# Supplementary Note: Binder Substitutions Against Ribosome-Binding Factor A from *Chloroflexus aurantiacus*

Target sequence (possibly one domain of the protein): MAKHRLQQVADTMQRVLGDVIQKELKDPRVGFATVTGVEVSADLQHAKVRISVMGSPEEREAAMAALQRARGFLRKRVAEEMSYMRFVPELHLIQDTSLDYTMHMDEVFRAIQHERLVNPPKLDDEQ

Starting binder sequence: MLERYLKILRKLIRLFKEKRRYYRRNRKNPKEGKKVERILYILELMYRNIKRRYERERREKRR

A model of the two together, with the target as the first chain:
């Protein structure tokens, strides 16, 4: 099925992009950016790249802006690493916000200390 | 800085590994289990990324 081929492309892109971001981007504002997923369109023209960034909201916004400015370089590096493909998808960088509530330091730290007491106990009783 | 982030990530990873174990044994809430799996995956990727950078910077101080 077409989904299996798309997943293989997406997996490779995730690894290549992660490596390039970590090793080759010099902008310090990129900071701790991590590629957490890639979704490639069925026609291979577009790739949605999910990026998670650690830091304050302001730091995360600056990191995403820096990555958007580097999009052309990132696409070029993908093209070079995946030259066996006939074309390279256009990259659409989006912020992965899955960790937003876990990245509020004060709240997360308190939640960790109290997690056992607040977690719904009915799920524990039915092991 | 980097060490502080690693410390926080280690605590979060430990917490979510416990949550993962719970939801893998108790499958009444599959959507919550998938959410925990996704979060843990992201946390481990971030930890690996930051730890690699931390080790590079530490090598500059080696004596």
């Amino acid at each position: 099925m077409a989904k299996h081929r798309l997943q293989q492309v997406a997996d490779t892109m995730q690894r290549v992009l992660g490596d390039v971001i970590q090793k080759e981007l010099k902008d310090p504002r990129v900071g701790f950016a991590t590629v957490t997923g890639v979704e490639v369109s069925a026609d291979l023209q577009h790739a949605k790249v999910r990026i998670s960034v650690m830091g304050s909201p302001e730091e995360r916004e600056a990191a995403m802006a820096a990555l958007q400015r580097a999009r052309g370089f990132l696409r070029k590096r993908v093209a070079e690493e995946m030259s066996y493909m006939r074309f390279v998808p256009e990259l659409h960088l989006i912020q992965d916000t899955s960790l937003d509530y876990t990245m509020h330091m004060d709240e997360v730290f308190r939640a960790i200390q109290h997690e056992r007491l607040v977690n719904p106990p009915k799920l524990d009783d039915e092991q | 800085m980097l060490e502080r982030y690693l410390k926080i990530l280690r605590k979060l990873i430990r917490l979510f590994k416990e949550k993962r174990r719970y939801y893998r044994r108790n499958r009444k809430n599959p959507k919550e289990g998938k959410k925990v799996e996704r979060i843990l995956y992201i946390l481990e990727l971030m930890y690996r990324n930051i730890k690699r950078r931390y080790e590079r910077e530490r090598r500059e101080k080696r004596r």

Every structure and every binding effect described here was computed with models, and none was measured.

## The connecting loop and the middle of helix 2

The first variant carried N26Y + L45H. Asn26 sat in the binder's loop between its two helices, and Leu45 in helix 2. The starting design had no reliable modelled placement, so their contacts were unknown. As a result of N26Y + L45H, predicted affinity toward the target was lost, and the starting design was kept. The placement remained uncertain, so contacts could not explain the result.

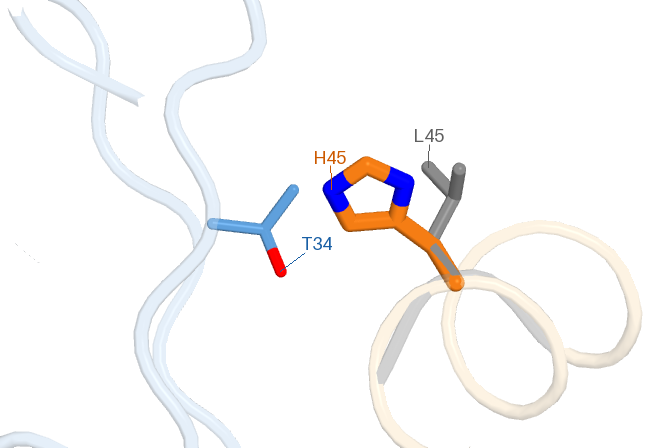
Close-up of L45H with the old binder laid onto the new pose: old side chain gray, new one orange, and the target's Thr34 blue. These views use one predicted model apiece and draw its polar contacts as dashes; only those that persist from model to model count as bonds in the text.

The next variant combined Y22F, near the end of helix 1, with I42V + L43A in helix 2. The old contacts were again unknown. With Y22F + I42V + L43A in the sequence, predicted affinity was higher, and all three substitutions were carried forward. A dependable pose now appeared. Binder Val42 lay against the target's Thr36 and Leu99, Ala43 grazed Leu99, and Phe22 had no lasting contact. The smaller side chains at 42 and 43 may have fitted this surface more closely, but the three effects could not be separated.

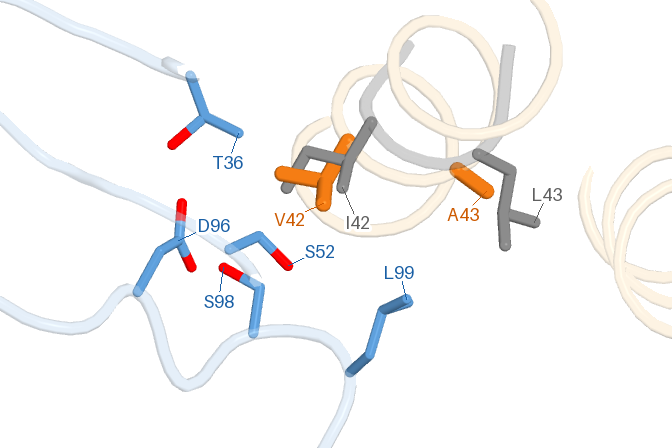
Close-up of I42V and L43A with the target's Thr36, Ser52, Asp96, Ser98 and Leu99.

K19Y + K35M replaced one lysine in each helix. Neither lysine held a consistent target contact. Predicted binding to the target was examined for this variant, and the result was a loss relative to the best design so far, which stood unchanged. Tyr19 and Met35 found no stable partner either, so the contacts did not explain the loss.

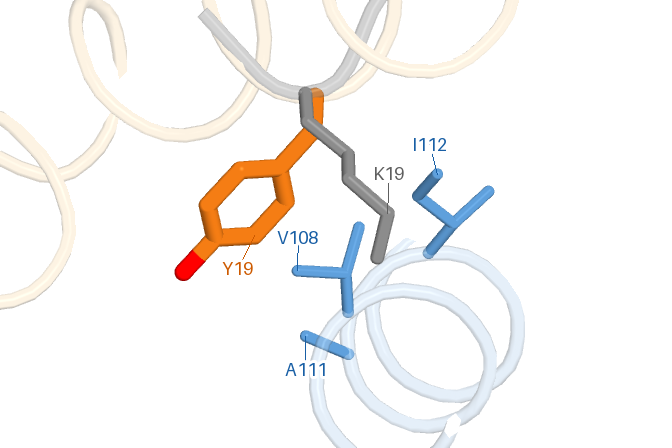
Close-up of K19Y, with the old binder laid onto the new pose, and the target's Val108, Ala111 and Ile112.

## Both helices against Thr36, Met54, Leu99 and Thr102

R4K + L12V + V42I altered two helix 1 positions and one in helix 2. Arg4 had no steady contact, Leu12 rested on the target's Thr102, and Val42 on its Thr36 and Leu99. As a result of R4K + L12V + V42I, predicted affinity toward the target was lost, and none was kept. Ile42 held the same contacts as Val42, but Val12 only brushed Leu99, and the binder's unchanged Lys11 now lay near the like-charged Arg110. The shorter side chain at 12 may have contributed.

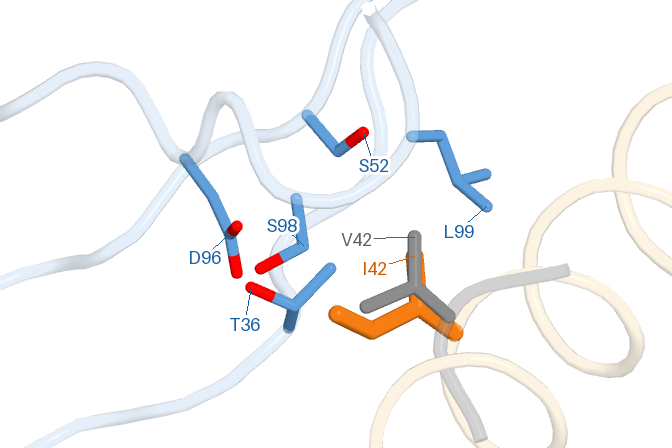
Close-up of V42I with the target's Thr36, Ser52, Asp96, Ser98 and Leu99.

Y5F + L9F + I39L changed three contacting residues. In helix 1, Tyr5 touched the target's Phe32 and Met54, and Leu9 touched Met54; in helix 2, Ile39 met Thr102. With Y5F + L9F + I39L in the sequence, predicted affinity was far lower, and the best design so far was retained. No trustworthy placement emerged. Phenylalanine's extra bulk at 9 was one possible cause among three.

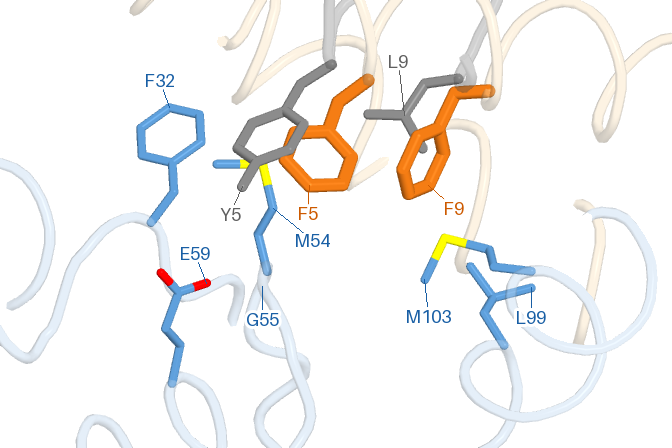
Close-up of Y5F and L9F with the target's Phe32, Met54, Gly55, Glu59, Leu99 and Met103.

K11E + M46E put a negative charge on each helix. Lys11 had no consistent contact, whereas Met46, in helix 2, touched the target's Thr34, Ser52, Val53, Met54 and Leu99. Predicted binding was examined for the K11E + M46E variant, and the result was a loss relative to the best design so far, which was kept. The pose became unreliable. A charged side chain probably suited the largely nonpolar surroundings of position 46 poorly, although K11E could also have mattered.

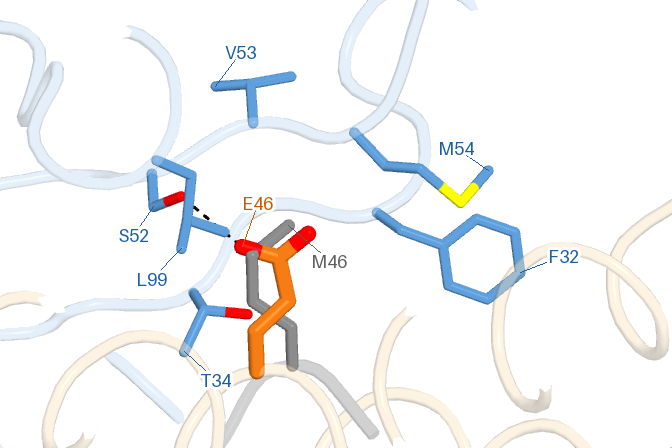
Close-up of M46E with the target's Phe32, Thr34, Ser52, Val53, Met54 and Leu99.

R4F + I8F + L45F introduced three phenylalanines. Arg4 and Ile8, in helix 1, had no lasting contact; Leu45, in helix 2, lay against the target's Thr36. As a result of R4F + I8F + L45F, predicted affinity toward the target was lost by a wide margin, and the substitutions were dropped. The model gave no firm pose. The larger ring at 45 may have crowded Thr36, but nothing isolated that effect.

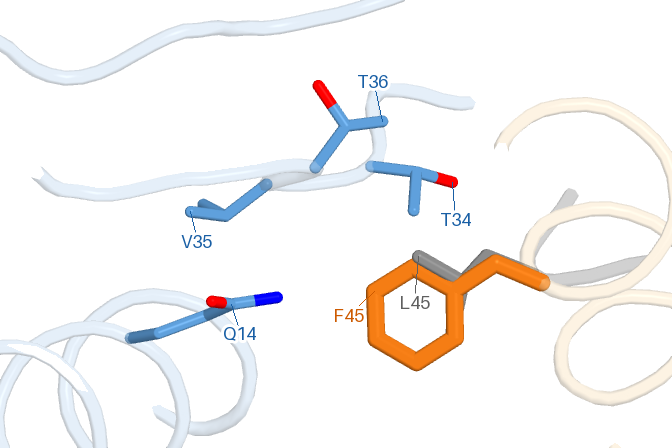
Close-up of L45F with the target's Gln14, Thr34, Val35 and Thr36.

R38Y + V42W modified neighboring turns of helix 2. Arg38 hydrogen-bonded to the target's Thr36 and formed a salt bridge with Asp96, despite lying near the like-charged Arg50. Val42 touched Thr36 and Leu99. With R38Y + V42W in the sequence, predicted affinity was far lower, and the earlier residues stayed. The new contacts could not be placed confidently. Tyrosine lacks the positive charge that paired with Asp96, a likely part of the loss.

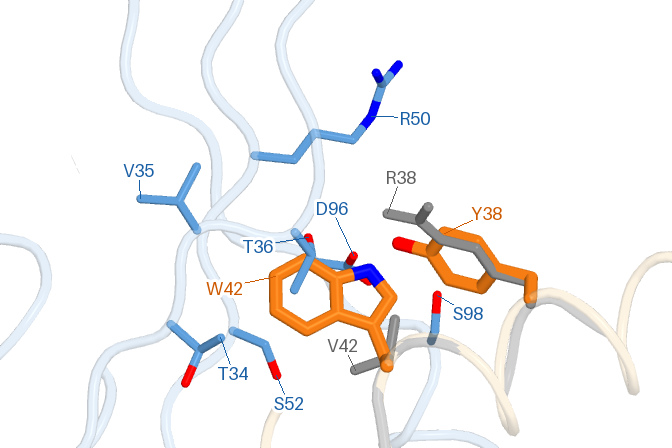
Close-up of V42W and R38Y, with the variant laid onto the earlier design's pose, and the target's Thr34, Val35, Thr36, Arg50, Ser52, Asp96 and Ser98.

I39L + Y41V + R52E all fell in helix 2. Ile39 rested on the target's Thr102, Tyr41 made slight contact with Gln14 and Thr36, and Arg52 had no steady partner. Predicted binding was examined for the I39L + Y41V + R52E variant, and the result was a loss relative to the best design so far, which remained in place. The pose shifted. Leu39 moved to Ser98 and Leu99, Val41 had no stable contact, and Glu52 hydrogen-bonded to Gln22. The binder's Phe16 gained Leu99, while Met46 lost Val53. These mixed changes gave no clear single reason.

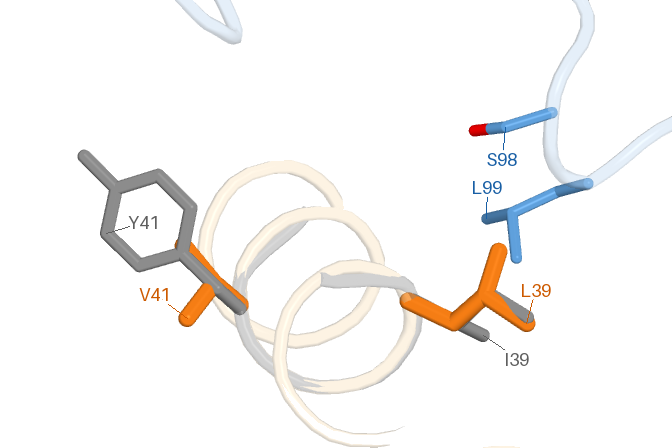
Close-up of I39L and Y41V, with the old binder laid onto the new pose, and the target's Ser98 and Leu99.

Y5W + V42A + R52Y joined a helix 1 substitution to two in helix 2. Tyr5 touched the target's Phe32 and Met54, Val42 touched Thr36 and Leu99, and Arg52 had no settled contact. As a result of Y5W + V42A + R52Y, predicted affinity toward the target was lost by a wide margin, and nothing was carried forward. No dependable pose was found. Alanine offered less nonpolar surface at 42, which may have contributed.

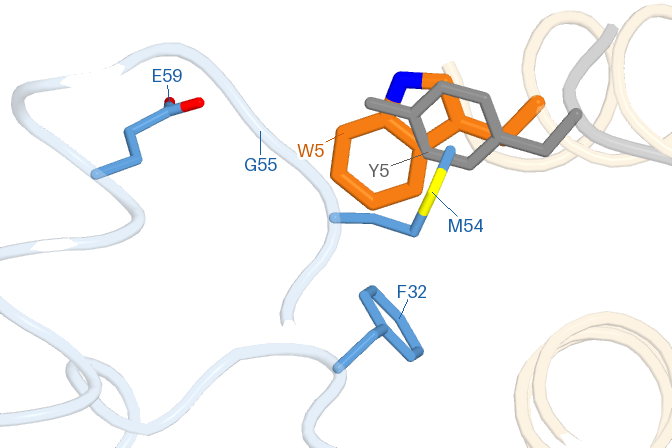
Close-up of Y5W with the target's Phe32, Met54, Gly55 and Glu59.

I39Q + M46F + R53L spanned much of helix 2. Ile39 lay on the target's Thr102; Met46 touched Thr34, Ser52, Val53, Met54 and Leu99; Arg53 touched Phe32 and hydrogen-bonded to the backbone of Gly31. With I39Q + M46F + R53L in the sequence, predicted affinity was far lower, and the best design so far was unchanged. The modelled placement was too uncertain to assign contacts. Leucine's side chain cannot form a hydrogen bond, so losing Arg53 was a plausible contributor.

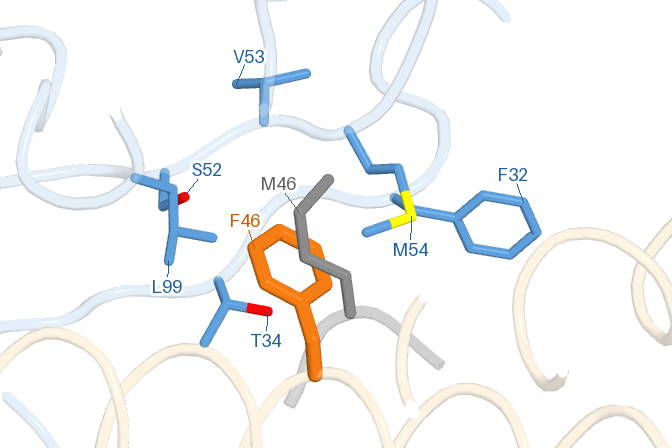
Close-up of M46F with the target's Phe32, Thr34, Ser52, Val53, Met54 and Leu99.

## The binder's start, its loop and the Met105 to Arg116 helix

L2Y + N29Y added two tyrosines. Leu2, early in helix 1, touched the target's Phe32; Asn29, in the loop, had no steady contact. Predicted binding was examined for the L2Y + N29Y variant, and the result was a large gain over the best design so far, so both substitutions were carried forward. Tyr2 still touched Phe32, while Tyr29 reached Ile112. Elsewhere, the binder's Phe16 gained Met105, and Lys19 gained Asp106 and Phe109. The added aromatic surface probably helped, but neither tyrosine was tested alone.

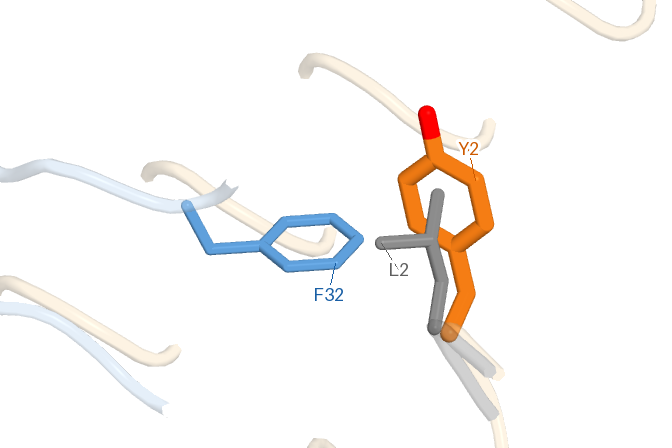
Close-up of L2Y, with the old binder laid onto the new pose, and the target's Phe32.

R38Q + I39H + R56F replaced three helix 2 residues. Arg38 bonded to the target's Thr36 and paired with Asp96, near Arg50. Ile39 now touched both Thr102 and Met105, and Arg56 lay on Gln22 and hydrogen-bonded to its backbone. As a result of R38Q + I39H + R56F, predicted affinity toward the target was lost by a wide margin, and the three were discarded. The pose was no longer reliable. Neutral glutamine could not replace Arg38's charge pairing with Asp96, a likely contributor.

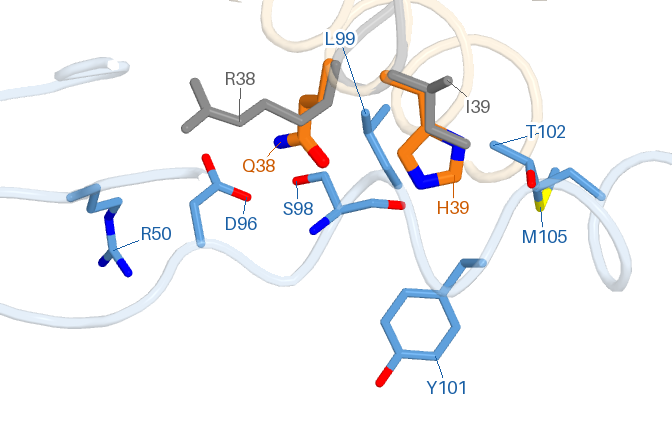
Close-up of I39H and R38Q, with the variant laid onto the earlier design's pose, and the target's Arg50, Asp96, Ser98, Leu99, Tyr101, Thr102 and Met105.

E32N + V36T + L45N also changed helix 2. Glu32 touched the target's Met105, Val36 grazed the same residue, and Leu45 lay on the target's Thr36. With E32N + V36T + L45N in the sequence, predicted affinity was far lower, and the best design so far stood. Contacts could not be assigned with confidence. Exchanging nonpolar side chains for polar ones at 36 and 45 may have weakened the fit.

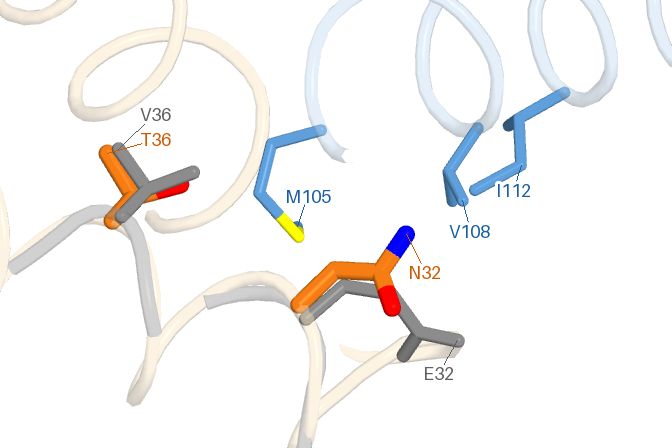
Close-up of E32N and V36T, with the variant laid onto the earlier design's pose, and the target's Met105, Val108 and Ile112.

F22L + Y23F + R56G touched both helices. Phe22 contacted the target's Phe109, Ile112, Gln113 and Arg116; Tyr23 contacted Phe109 and Ile112; Arg56 lay on Gln22 and bonded to its backbone. Predicted binding was examined for this variant, and the result was a large loss relative to the best design so far, which was kept. Leu22 made only light contact with Phe109, Ile112 and Gln113. Phe23 touched Met105, Val108 and Ile112, while Gly56 had no steady contact. The binder's Lys19 also lost Asp106, Asn26 its hydrogen bond to Arg116, and Ile39 its contact with Met105. Leucine's lack of an aromatic ring may partly explain the weaker contacts at 22.

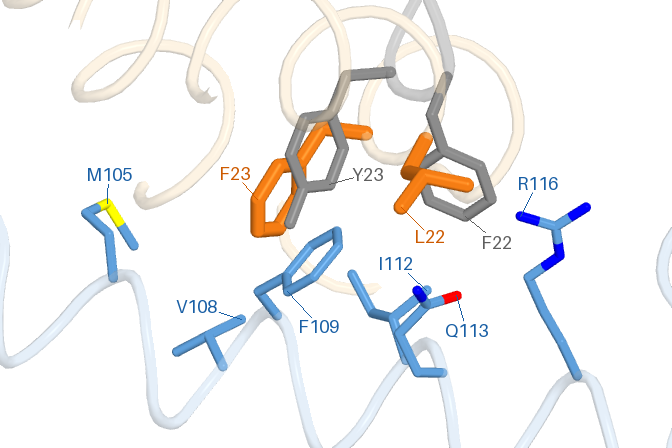
Close-up of F22L and Y23F with the target's Met105, Val108, Phe109, Ile112, Gln113 and Arg116.

## Returning to the center and the binder's start

L9V + I39A + Y41F trimmed one helix 1 residue and two in helix 2. Leu9 touched the target's Met54, Ile39 touched Thr102 and Met105, and Tyr41 hydrogen-bonded to Gln14. As a result of L9V + I39A + Y41F, predicted affinity toward the target was lost by a wide margin, and the original residues remained. Val9 kept Met54, but Ala39 only skimmed Ser98, Leu99 and Thr102, and Phe41 only brushed Thr36. The pose shifted: the binder's Phe16 exchanged Met105 for Leu99, Lys35 gained Tyr101, Leu12 lost Thr102, and Lys19 lost Asp106. Alanine's small size probably weakened the contact at 39.

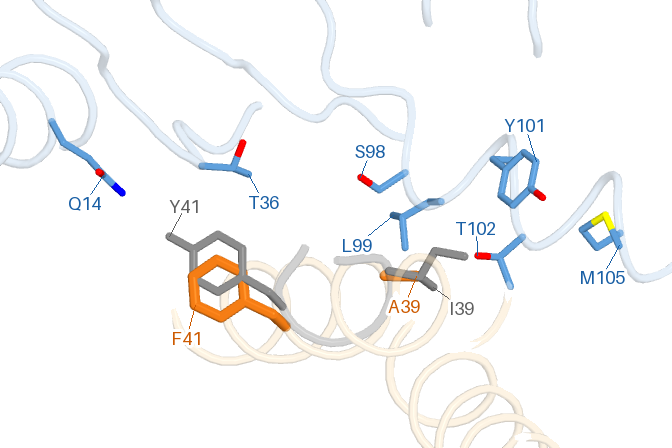
Close-up of I39A and Y41F with the target's Gln14, Thr36, Ser98, Leu99, Tyr101, Thr102 and Met105.

Y2V + L9M + F16M altered helix 1 alone. Tyr2 touched the target's Phe32, Leu9 touched Met54, and Phe16 touched Thr102 and Met105. With Y2V + L9M + F16M in the sequence, predicted affinity was far lower, and none was adopted. Val2 kept Phe32, Met9 moved to Leu99, and Met16 had no lasting contact. The binder's Tyr5 lost Phe32, Met46 lost Met54, and Asn49 lost its backbone hydrogen bond to Gln22. Arg38 gained a bond to the backbone of Thr36, and Ile50 gained Met54. Losing the aromatic ring at 16 may have weakened the contact there.

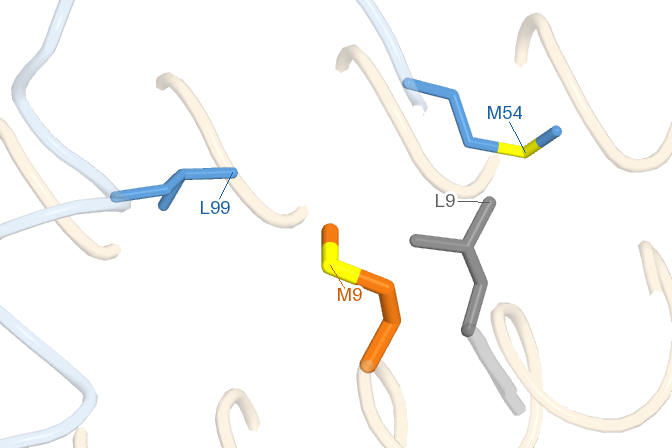
Close-up of L9M with the target's Met54 and Leu99.

## The complete interface

The best design overall was the L2Y + N29Y variant, which also carried Y22F + I42V + L43A. Its predicted affinity was far higher than the starting design's, and its modelled pose was confident.

Final binder sequence: MYERYLKILRKLIRLFKEKRRFYRRNRKYPKEGKKVERILYVAELMYRNIKRRYERERREKRR

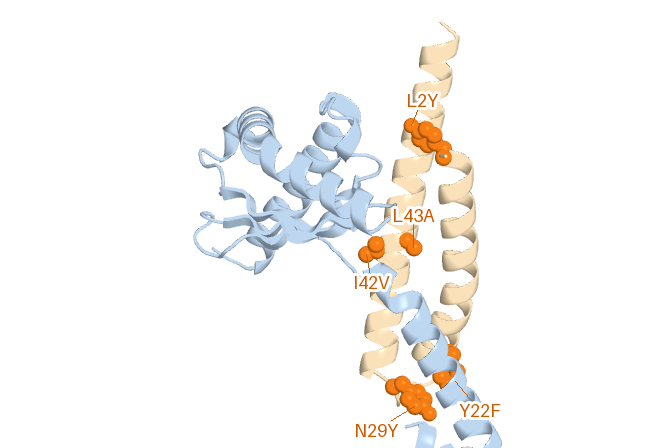
The whole final complex, with the target pale blue, the binder pale orange, and the side chains that differ from the start shown as orange spheres.

## What this target wants from a binder

The predictions favor a nonpolar core from helix 2: Ile39 on the target's Thr102 and Met105, Val42 on Thr36 and Leu99, Leu45 on Thr36, and Met46 across Thr34 to Leu99. Every replacement tried at these positions after Val42 arrived came in a losing variant, whether polar, charged, smaller or bulkier. Since each had companions, size and polarity are cautions rather than proven causes.

Helix 1 is favored with Tyr2 and Tyr5 by Phe32, Leu9 by Met54, and Phe16 by Thr102 and Met105. Farther along, Phe22, Tyr23 and Tyr29 suit the surface around Phe109 and Ile112. Aromatic residues recur here, but more bulk is not a general remedy: L9F and Y5W both appeared in losing variants.

Polar contacts frame this core. Arg38 pairs with Asp96, Lys19 with Asp106, Tyr41 bonds to Gln14, and Arg53 and Arg56 bond to the backbones of Gly31 and Gln22. The predictions favor keeping a positive charge at 38, since both neutral replacements accompanied large losses. They also advise against placing a negative charge at 46, though M46E was never tested alone.